Mutations in a minibinder against a bacterial SseB N-terminal domain

Target, an SseB protein N-terminal domain-containing protein: MFEPENSLEALMQAAAKDPGVAPAFYQALLETEIYVLTPEAAMKPGRRRSLKFQEKINIATVEFQGMKWHPAFTSKKRISDYVKEPETCLGAAARNLFEMLPDSNFWLNPLSECQKPLPASEIALLMNGKIFETLKKTR

Starting 70-residue minibinder: SIFSSFLYKFLLSKYLMKKSELLEQFQEAIRKLFEENPEEARKYRDGKYIIIVRRNEDGNLVASFKPADD

Co-folded model of the target and the binder:
Amino acid sequence: MFEPENSLEALMQAAAKDPGVAPAFYQALLETEIYVLTPEAAMKPGRRRSLKFQEKINIATVEFQGMKWHPAFTSKKRISDYVKEPETCLGAAARNLFEMLPDSNFWLNPLSECQKPLPASEIALLMNGKIFETLKKTR
Amino acid sequence: SIFSSFLYKFLLSKYLMKKSELLEQFQEAIRKLFEENPEEARKYRDGKYIIIVRRNEDGNLVASFKPADD
């Protein structure tokens, strides 16, 4: 049913079945290109050539249970499964996204069979390497 | 005392610039991409292209367009 499109998705699926895979998944996540949605912002009346009035790109958020989350996707297929209409998007290694958007929650493949919420606190542990120490001490 | 205040403001400014610098670098890379590639920018808005952001060897963020179905 969920068929991995790439090695990150395969690790994500494997980590869901075997917690011992979690370190490999986190390491791969940081270095793998993932996608975020960049819909046209609510902007000033459009100028055909005037991209200068819209100098900032917005990275989409959704609200769930009183918190804001950036939906993020491990392949373009997961975007197609999530949105019903084409949306503009941006790809980057997850590490770069986390650096650009500190203290933000991300939600990998939201509402899909293989999804993973990434609260900002968990991302902080991932970025400073402490999550790997925590995974070693799961007793 | 005046020197201490200046040093503190300088250090605080440097810290804030680091966070602002990365966000600004990202948005500047996007702005430059759109200005330099108007045809691809139109394809991006049409959903035919996506933006890819990466770090180059100098650690700076750079952006490019890539076909969405590629």

In the starting model, the binder's second strand paired with the target strand at Cys89 to Gly91, while its second helix lay against target Ile57, Leu90 and Met100. All structures were predicted, and all binding outcomes were computed from them rather than measured. Each step mutated the parent sequence, the best design up to that point.

The variant Arg31Gln, Arg54Lys, Arg55Lys showed a large loss of predicted affinity. Arg31, in the second helix, had rested against target Glu55. In the second strand, Arg54 had grazed target Asn96 and Arg55 had formed a salt bridge with target Glu99. Lysine preserved the charges, but the variant could not be placed reliably.

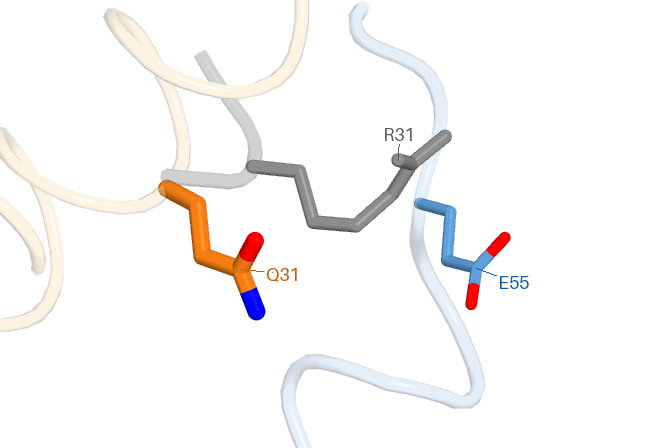
Arg31Gln near target Glu55, overlaid on the parent pose, with the old side chain gray, the new one orange and target residues blue. Each close-up shows one of several predicted models, with close polar atoms joined by dashes; some don't hold up in repeat predictions, and the text doesn't count them.

Tyr44Ala and Ala68Glu were introduced next, and predicted affinity fell. Tyr44, in the third helix, lost its hydrogen bond to target Thr38 and its packing against Thr88. Position 68, in the terminal loop, lost a backbone hydrogen bond to target Lys76, and the binder shifted.

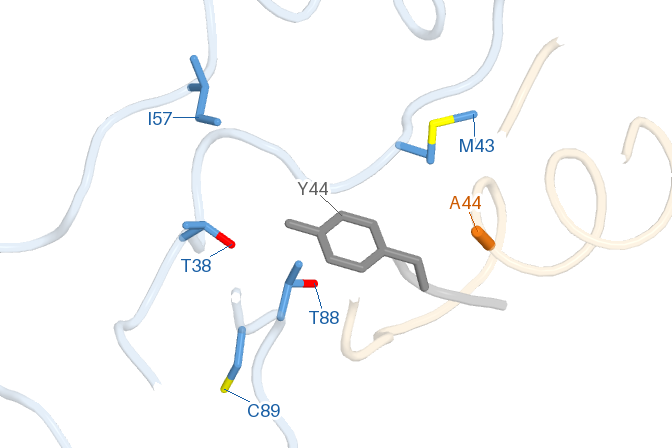
Tyr44Ala with target Thr38 and Thr88.

After Tyr44His and Arg45Gln, modelled binding was greatly reduced. Histidine may have been too short to reproduce the tyrosine's contacts, while glutamine removed a positive charge near target Glu40. No dependable model emerged to test either explanation.

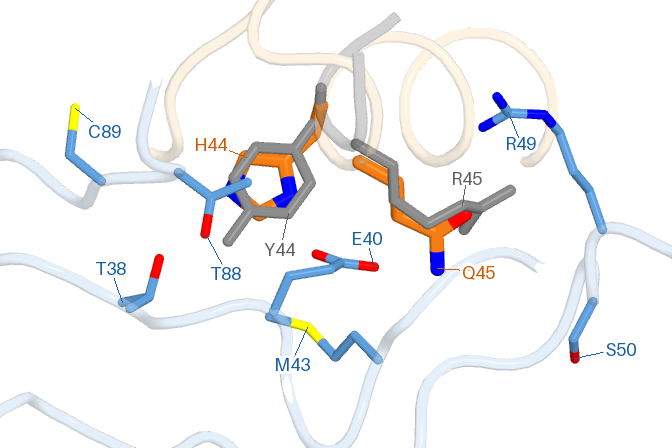
Tyr44His and Arg45Gln with target Thr38, Glu40 and Thr88.

The predicted effect of Arg31Glu and Arg45Asn was a large reduction in binding. The pose moved, and both new side chains only brushed the target. Glu31 brought negative charge near target Glu55, a plausible source of repulsion.

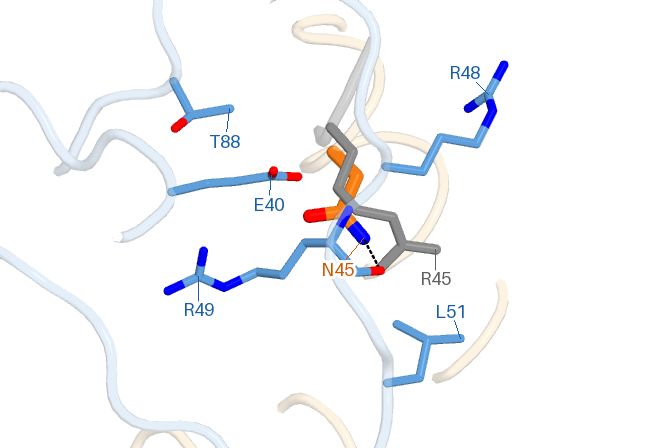
Arg45Asn with target Glu40, Arg48 and Thr88.

Tyr44Phe, Arg55Lys and Asp70Gln were together strongly unfavorable for predicted binding, and the binder's placement was uncertain. The mutations removed the hydroxyl available to target Thr38, shortened the partner of target Glu99 and neutralized the terminal side chain near target Lys76.

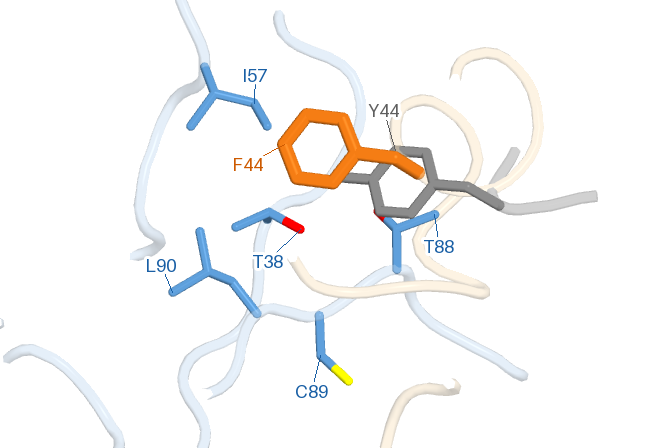
Tyr44Phe near target Thr38 and Thr88, overlaid on the parent pose.

The variant Gln27Arg, Phe34Trp lost much of its predicted affinity and yielded no reliable complex. Both positions lay in the second helix near target Ile57. Gln27 had hydrogen-bonded to that residue's backbone and leaned on target Lys56, where arginine would add a like charge.

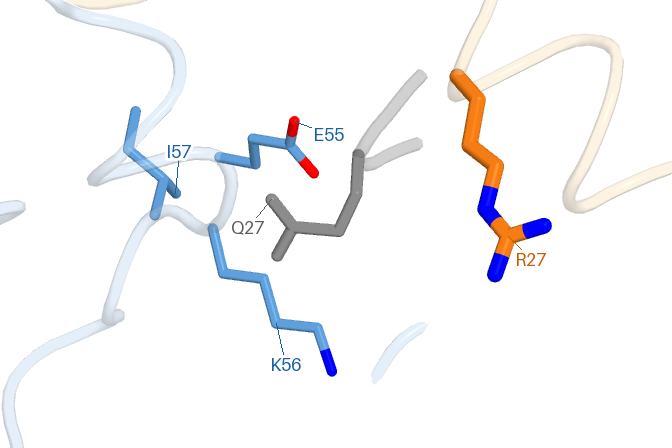
Gln27Arg near target Lys56 and Ile57, overlaid on the parent pose.

With Ile50Val, Arg55Glu and Asp70Lys, predicted affinity fell sharply and the pose changed. In the second strand, the smaller Val50 still reached target Cys89 but no longer Tyr35. Glu55 replaced the salt bridge to target Glu99 with a pairing of like charges, and Lys70 found no lasting partner.

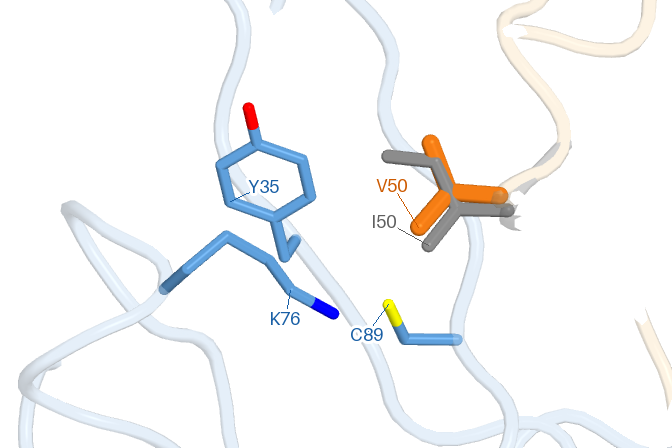
Ile50Val with target Tyr35 and Cys89.

Following Leu22Trp and Ile52His, computed binding was far weaker, with no trustworthy pose. Leu22, in a loop, had lain against target Glu99 and Met100, and Ile52, in the second strand, against target Gly91. A bulky ring and a polar ring may have fitted these leucine and isoleucine sites poorly.

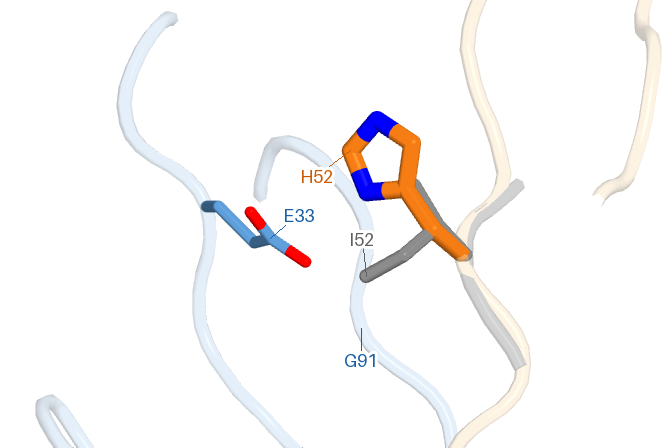
Ile52His with target Glu33 and Gly91.

The effect of Leu22Phe, Arg31His and Ile52Met was a reduction in predicted binding. Met52 kept target Gly91 and added Glu33, but Phe22 lost target Met100 and His31 lost target Glu55. Binder Phe26 also parted from target Ile57, suggesting looser nonpolar packing.

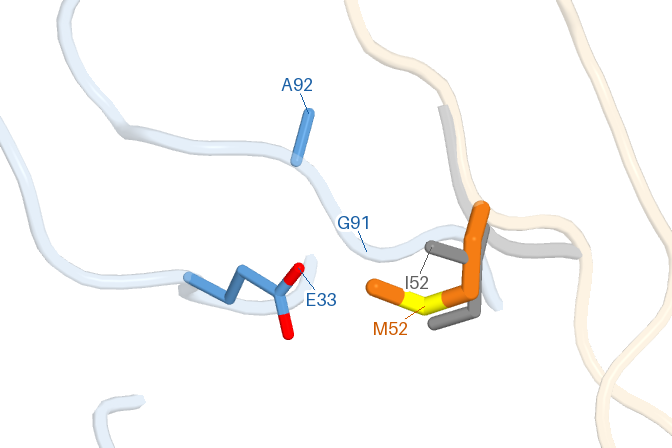
Ile52Met with target Glu33 and Gly91.

Phe26Tyr with Ile51Val was highly unfavorable for modelled binding and left the pose unresolved. Phe26, in the second helix, had sat among target Ile57, Leu90 and Met100, where a hydroxyl might be costly to bury. Valine could retain the backbone pairing of Ile51 but offered target Leu90 less surface.

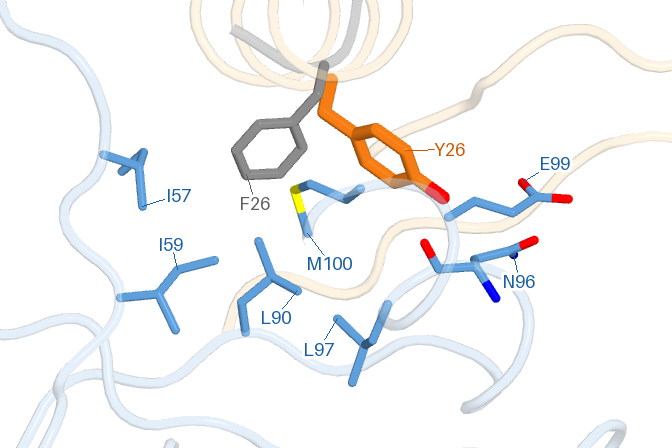
Phe26Tyr with target Ile57, Leu90 and Met100.

The variant Tyr44Phe, Arg45Lys suffered a large loss of predicted affinity. These conservative mutations removed the hydroxyl near target Thr38 and shortened the basic side chain near target Glu40. Without a reliable model, their contributions could not be separated.

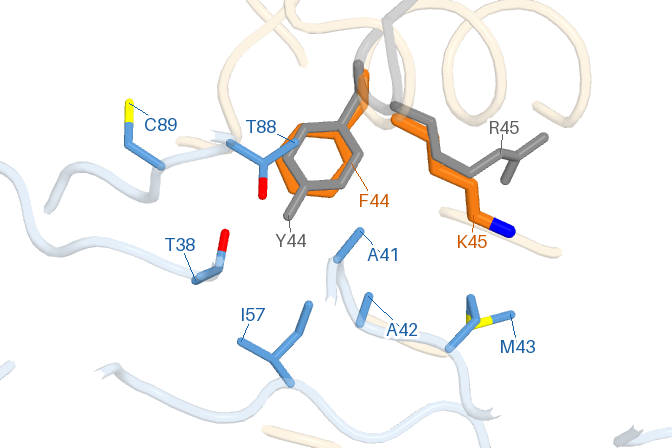
Tyr44Phe and Arg45Lys with target Thr38, Met43 and Thr88.

Val53Ile and Pro67Tyr modified the second and third strands, and predicted affinity declined. Ile53 preserved the contact with target Leu90 and the backbone bond to Gly91, while position 67 still only grazed target Lys76. Binder Phe34 gained target Ile57 as binder Leu23 lost target Met100, an exchange that did not clearly explain the decline.

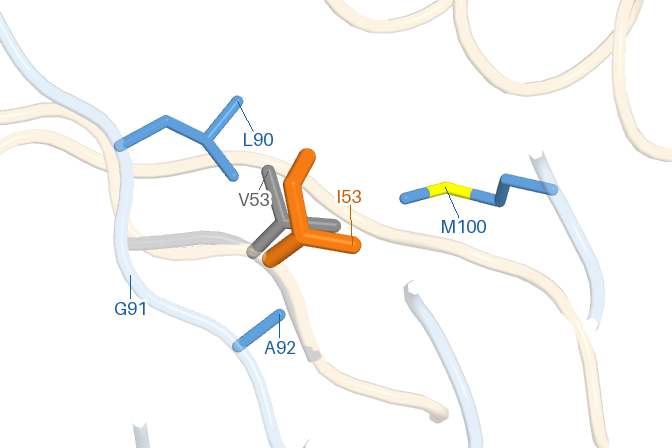
Val53Ile with target Leu90, Gly91 and Met100.

After Arg31Trp and Ala68Ile, predicted binding was essentially unchanged, and the parent sequence was retained. The pose shifted and Trp31 made no lasting contact, suggesting that the arginine's contact with target Glu55 was dispensable. Ile68 kept the bond to target Lys76, which ran through the binder's backbone.

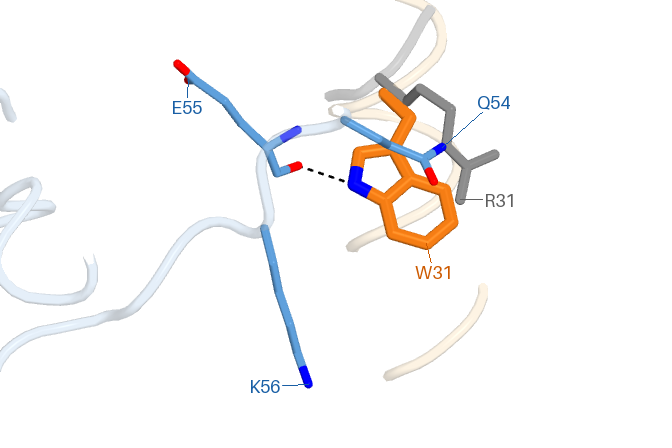
Arg31Trp with target Glu55 and Lys56.

The predicted effect of Lys18Ser and Ser20Thr was an improvement, and both were carried forward. Neither position, in a loop and the first strand respectively, touched the target consistently before or after. Binder Arg45 settled against target Glu40 and binder Leu23 left target Met100. The benefit may have been indirect, since threonine favors strand conformations.

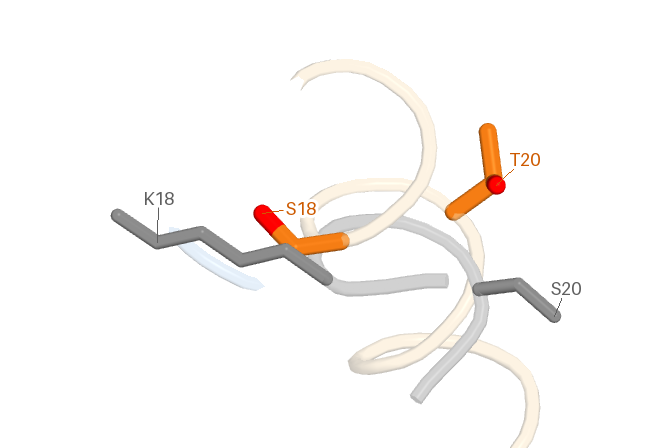
Lys18Ser and Ser20Thr, with no target residue close enough to be drawn.

Arg45Tyr and Lys66His were unfavorable for predicted binding. In the new parent sequence, Arg45 formed a salt bridge with target Glu40, and Lys66, in the third strand, formed one with target Glu33. Both were lost. Tyr45 met target Met43 and binder Arg54 took up target Glu33, apparently without compensating.

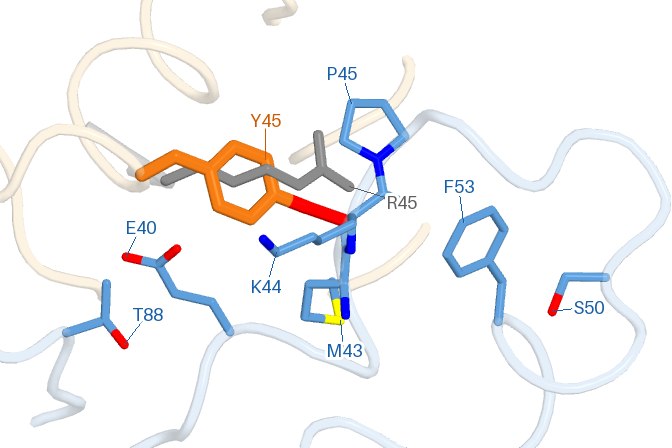
Arg45Tyr with target Glu40 and Met43.

The variant Lys19Gln, Phe26Glu showed a steep drop in predicted affinity and had no well-defined pose. Lys19, in the first strand, had touched target Pro102. Phe26 had been surrounded by target Ile57, Ile59, Leu90 and Met100, probably a poor setting for a carboxylate.

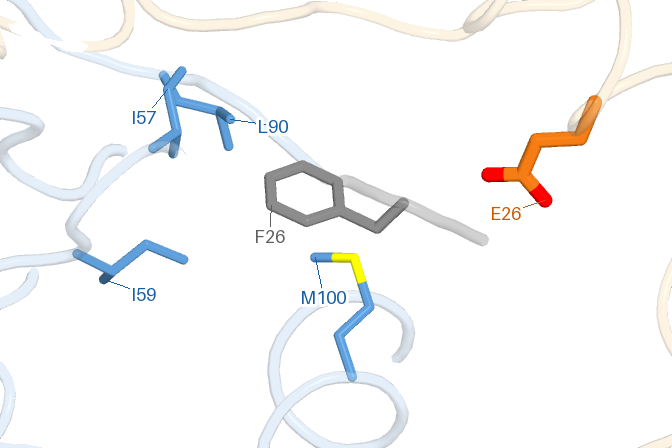
Phe26Glu near target Ile57, Ile59, Leu90 and Met100, overlaid on the parent pose.

With Asn56Asp and Leu61Phe, predicted affinity rose, and both entered the parent sequence. Position 56, in the second strand, stayed clear of the target. In the third strand, Phe61 lay against target Asn96, whereas leucine had met Met100, and binder Leu22 also lost target Met100. The ring may have covered this target helix better, although its effect was not isolated.

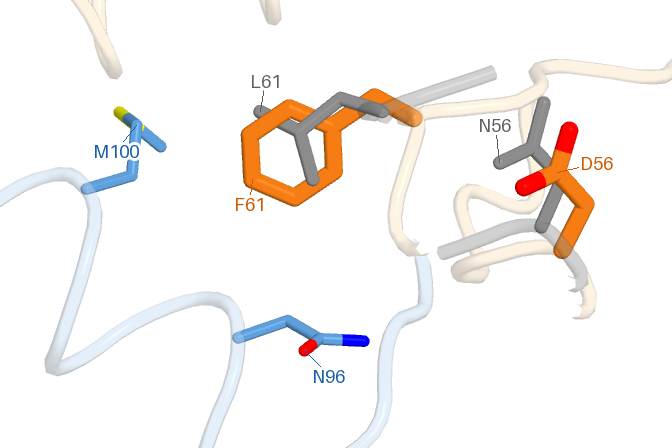
Leu61Phe and Asn56Asp with target Asn96 and Met100.

After Leu23Pro, Phe26Pro and Tyr44Phe, modelled binding was improved, and all three were kept. Both prolines touched target Met100, but position 26 gave up target Ile59 and Leu90. Phe44 lost the hydrogen bond to target Thr38 and rested on Ala41 and Thr88. As the pose shifted, binder Ala68 released target Lys76, binder Ser18 paired its backbone with target Thr61, and binder Lys19 formed a salt bridge with target Glu40. The prolines may have reshaped the chain to allow this. Tyr44Phe had appeared in two much poorer variants, so its value probably depended on context.

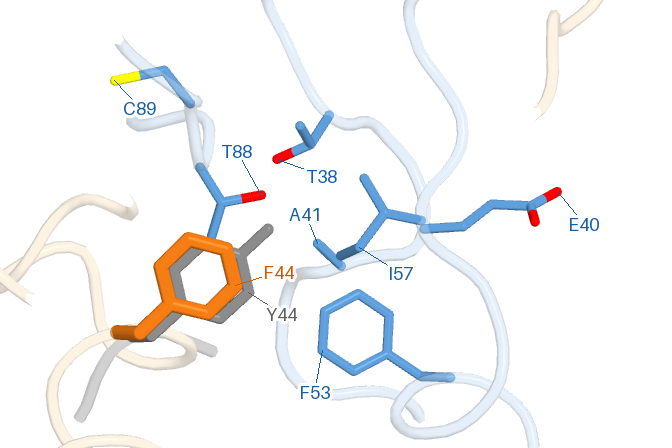
Tyr44Phe with target Thr38, Ala41 and Thr88.

The effect of Leu11Phe, Glu21Asn and Leu22Phe was a large reduction in predicted binding, with another change of pose. Phe11, in the first helix, reached target Leu111. Phe22 kept target Ile59 and Met100 and exchanged Ile57 for Leu90 and Leu101. Asn21, in the first strand, lost the salt bridge to target Lys56, and the added aromatic packing apparently did not offset these disruptions.

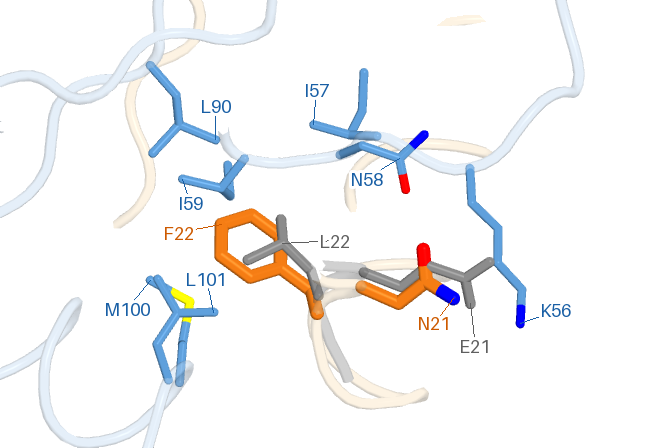
Glu21Asn and Leu22Phe with target Lys56, Ile57, Ile59 and Met100.

The best design carried Lys18Ser, Ser20Thr, Leu23Pro, Phe26Pro, Tyr44Phe, Asn56Asp and Leu61Phe. Its complex was modelled with confidence, and its predicted binding was far better than that of the starting design.

Final sequence: SIFSSFLYKFLLSKYLMSKTELPEQPQEAIRKLFEENPEEARKFRDGKYIIIVRRDEDGNFVASFKPADD

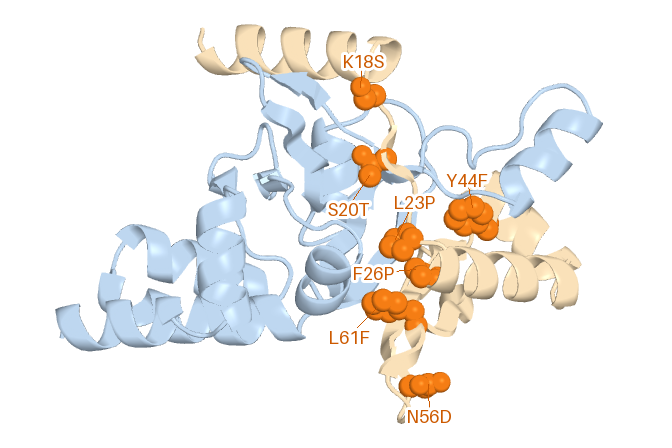
The final complex, with the target pale blue, the binder pale orange and side chains differing from the start as orange spheres.

Overall, the predictions favored backbone pairing along two target segments: binder Ile51 and Val53 with target Cys89 and Gly91, and binder Ser18 and Thr20 with target Thr61 and Ile59. They favored nonpolar side chains over target Ile57, Ile59, Leu90 and Met100, supplied by binder Leu22, Pro23, Pro26, Ile30, Ile51 and Val53. Binder Ile50 covered target Tyr35, and aromatic rings at binder positions 44 and 61 covered target Thr88 and Asn96. Around this core, binder Gln27 hydrogen-bonded to the backbone of target Ile57. Binder Lys19, Arg55 and Lys66 supplied positive charge for target Glu40, Glu99 and Glu33, and binder Glu21 supplied negative charge for target Lys56.

The predictions disfavored variants with larger rings at binder position 22, polar groups at 26, alanine or histidine at 44, or replacements for Arg45 or Arg55, as well as those placing like charges near target Glu55, Lys56 or Glu99. Because every step combined mutations, these preferences remained inferences.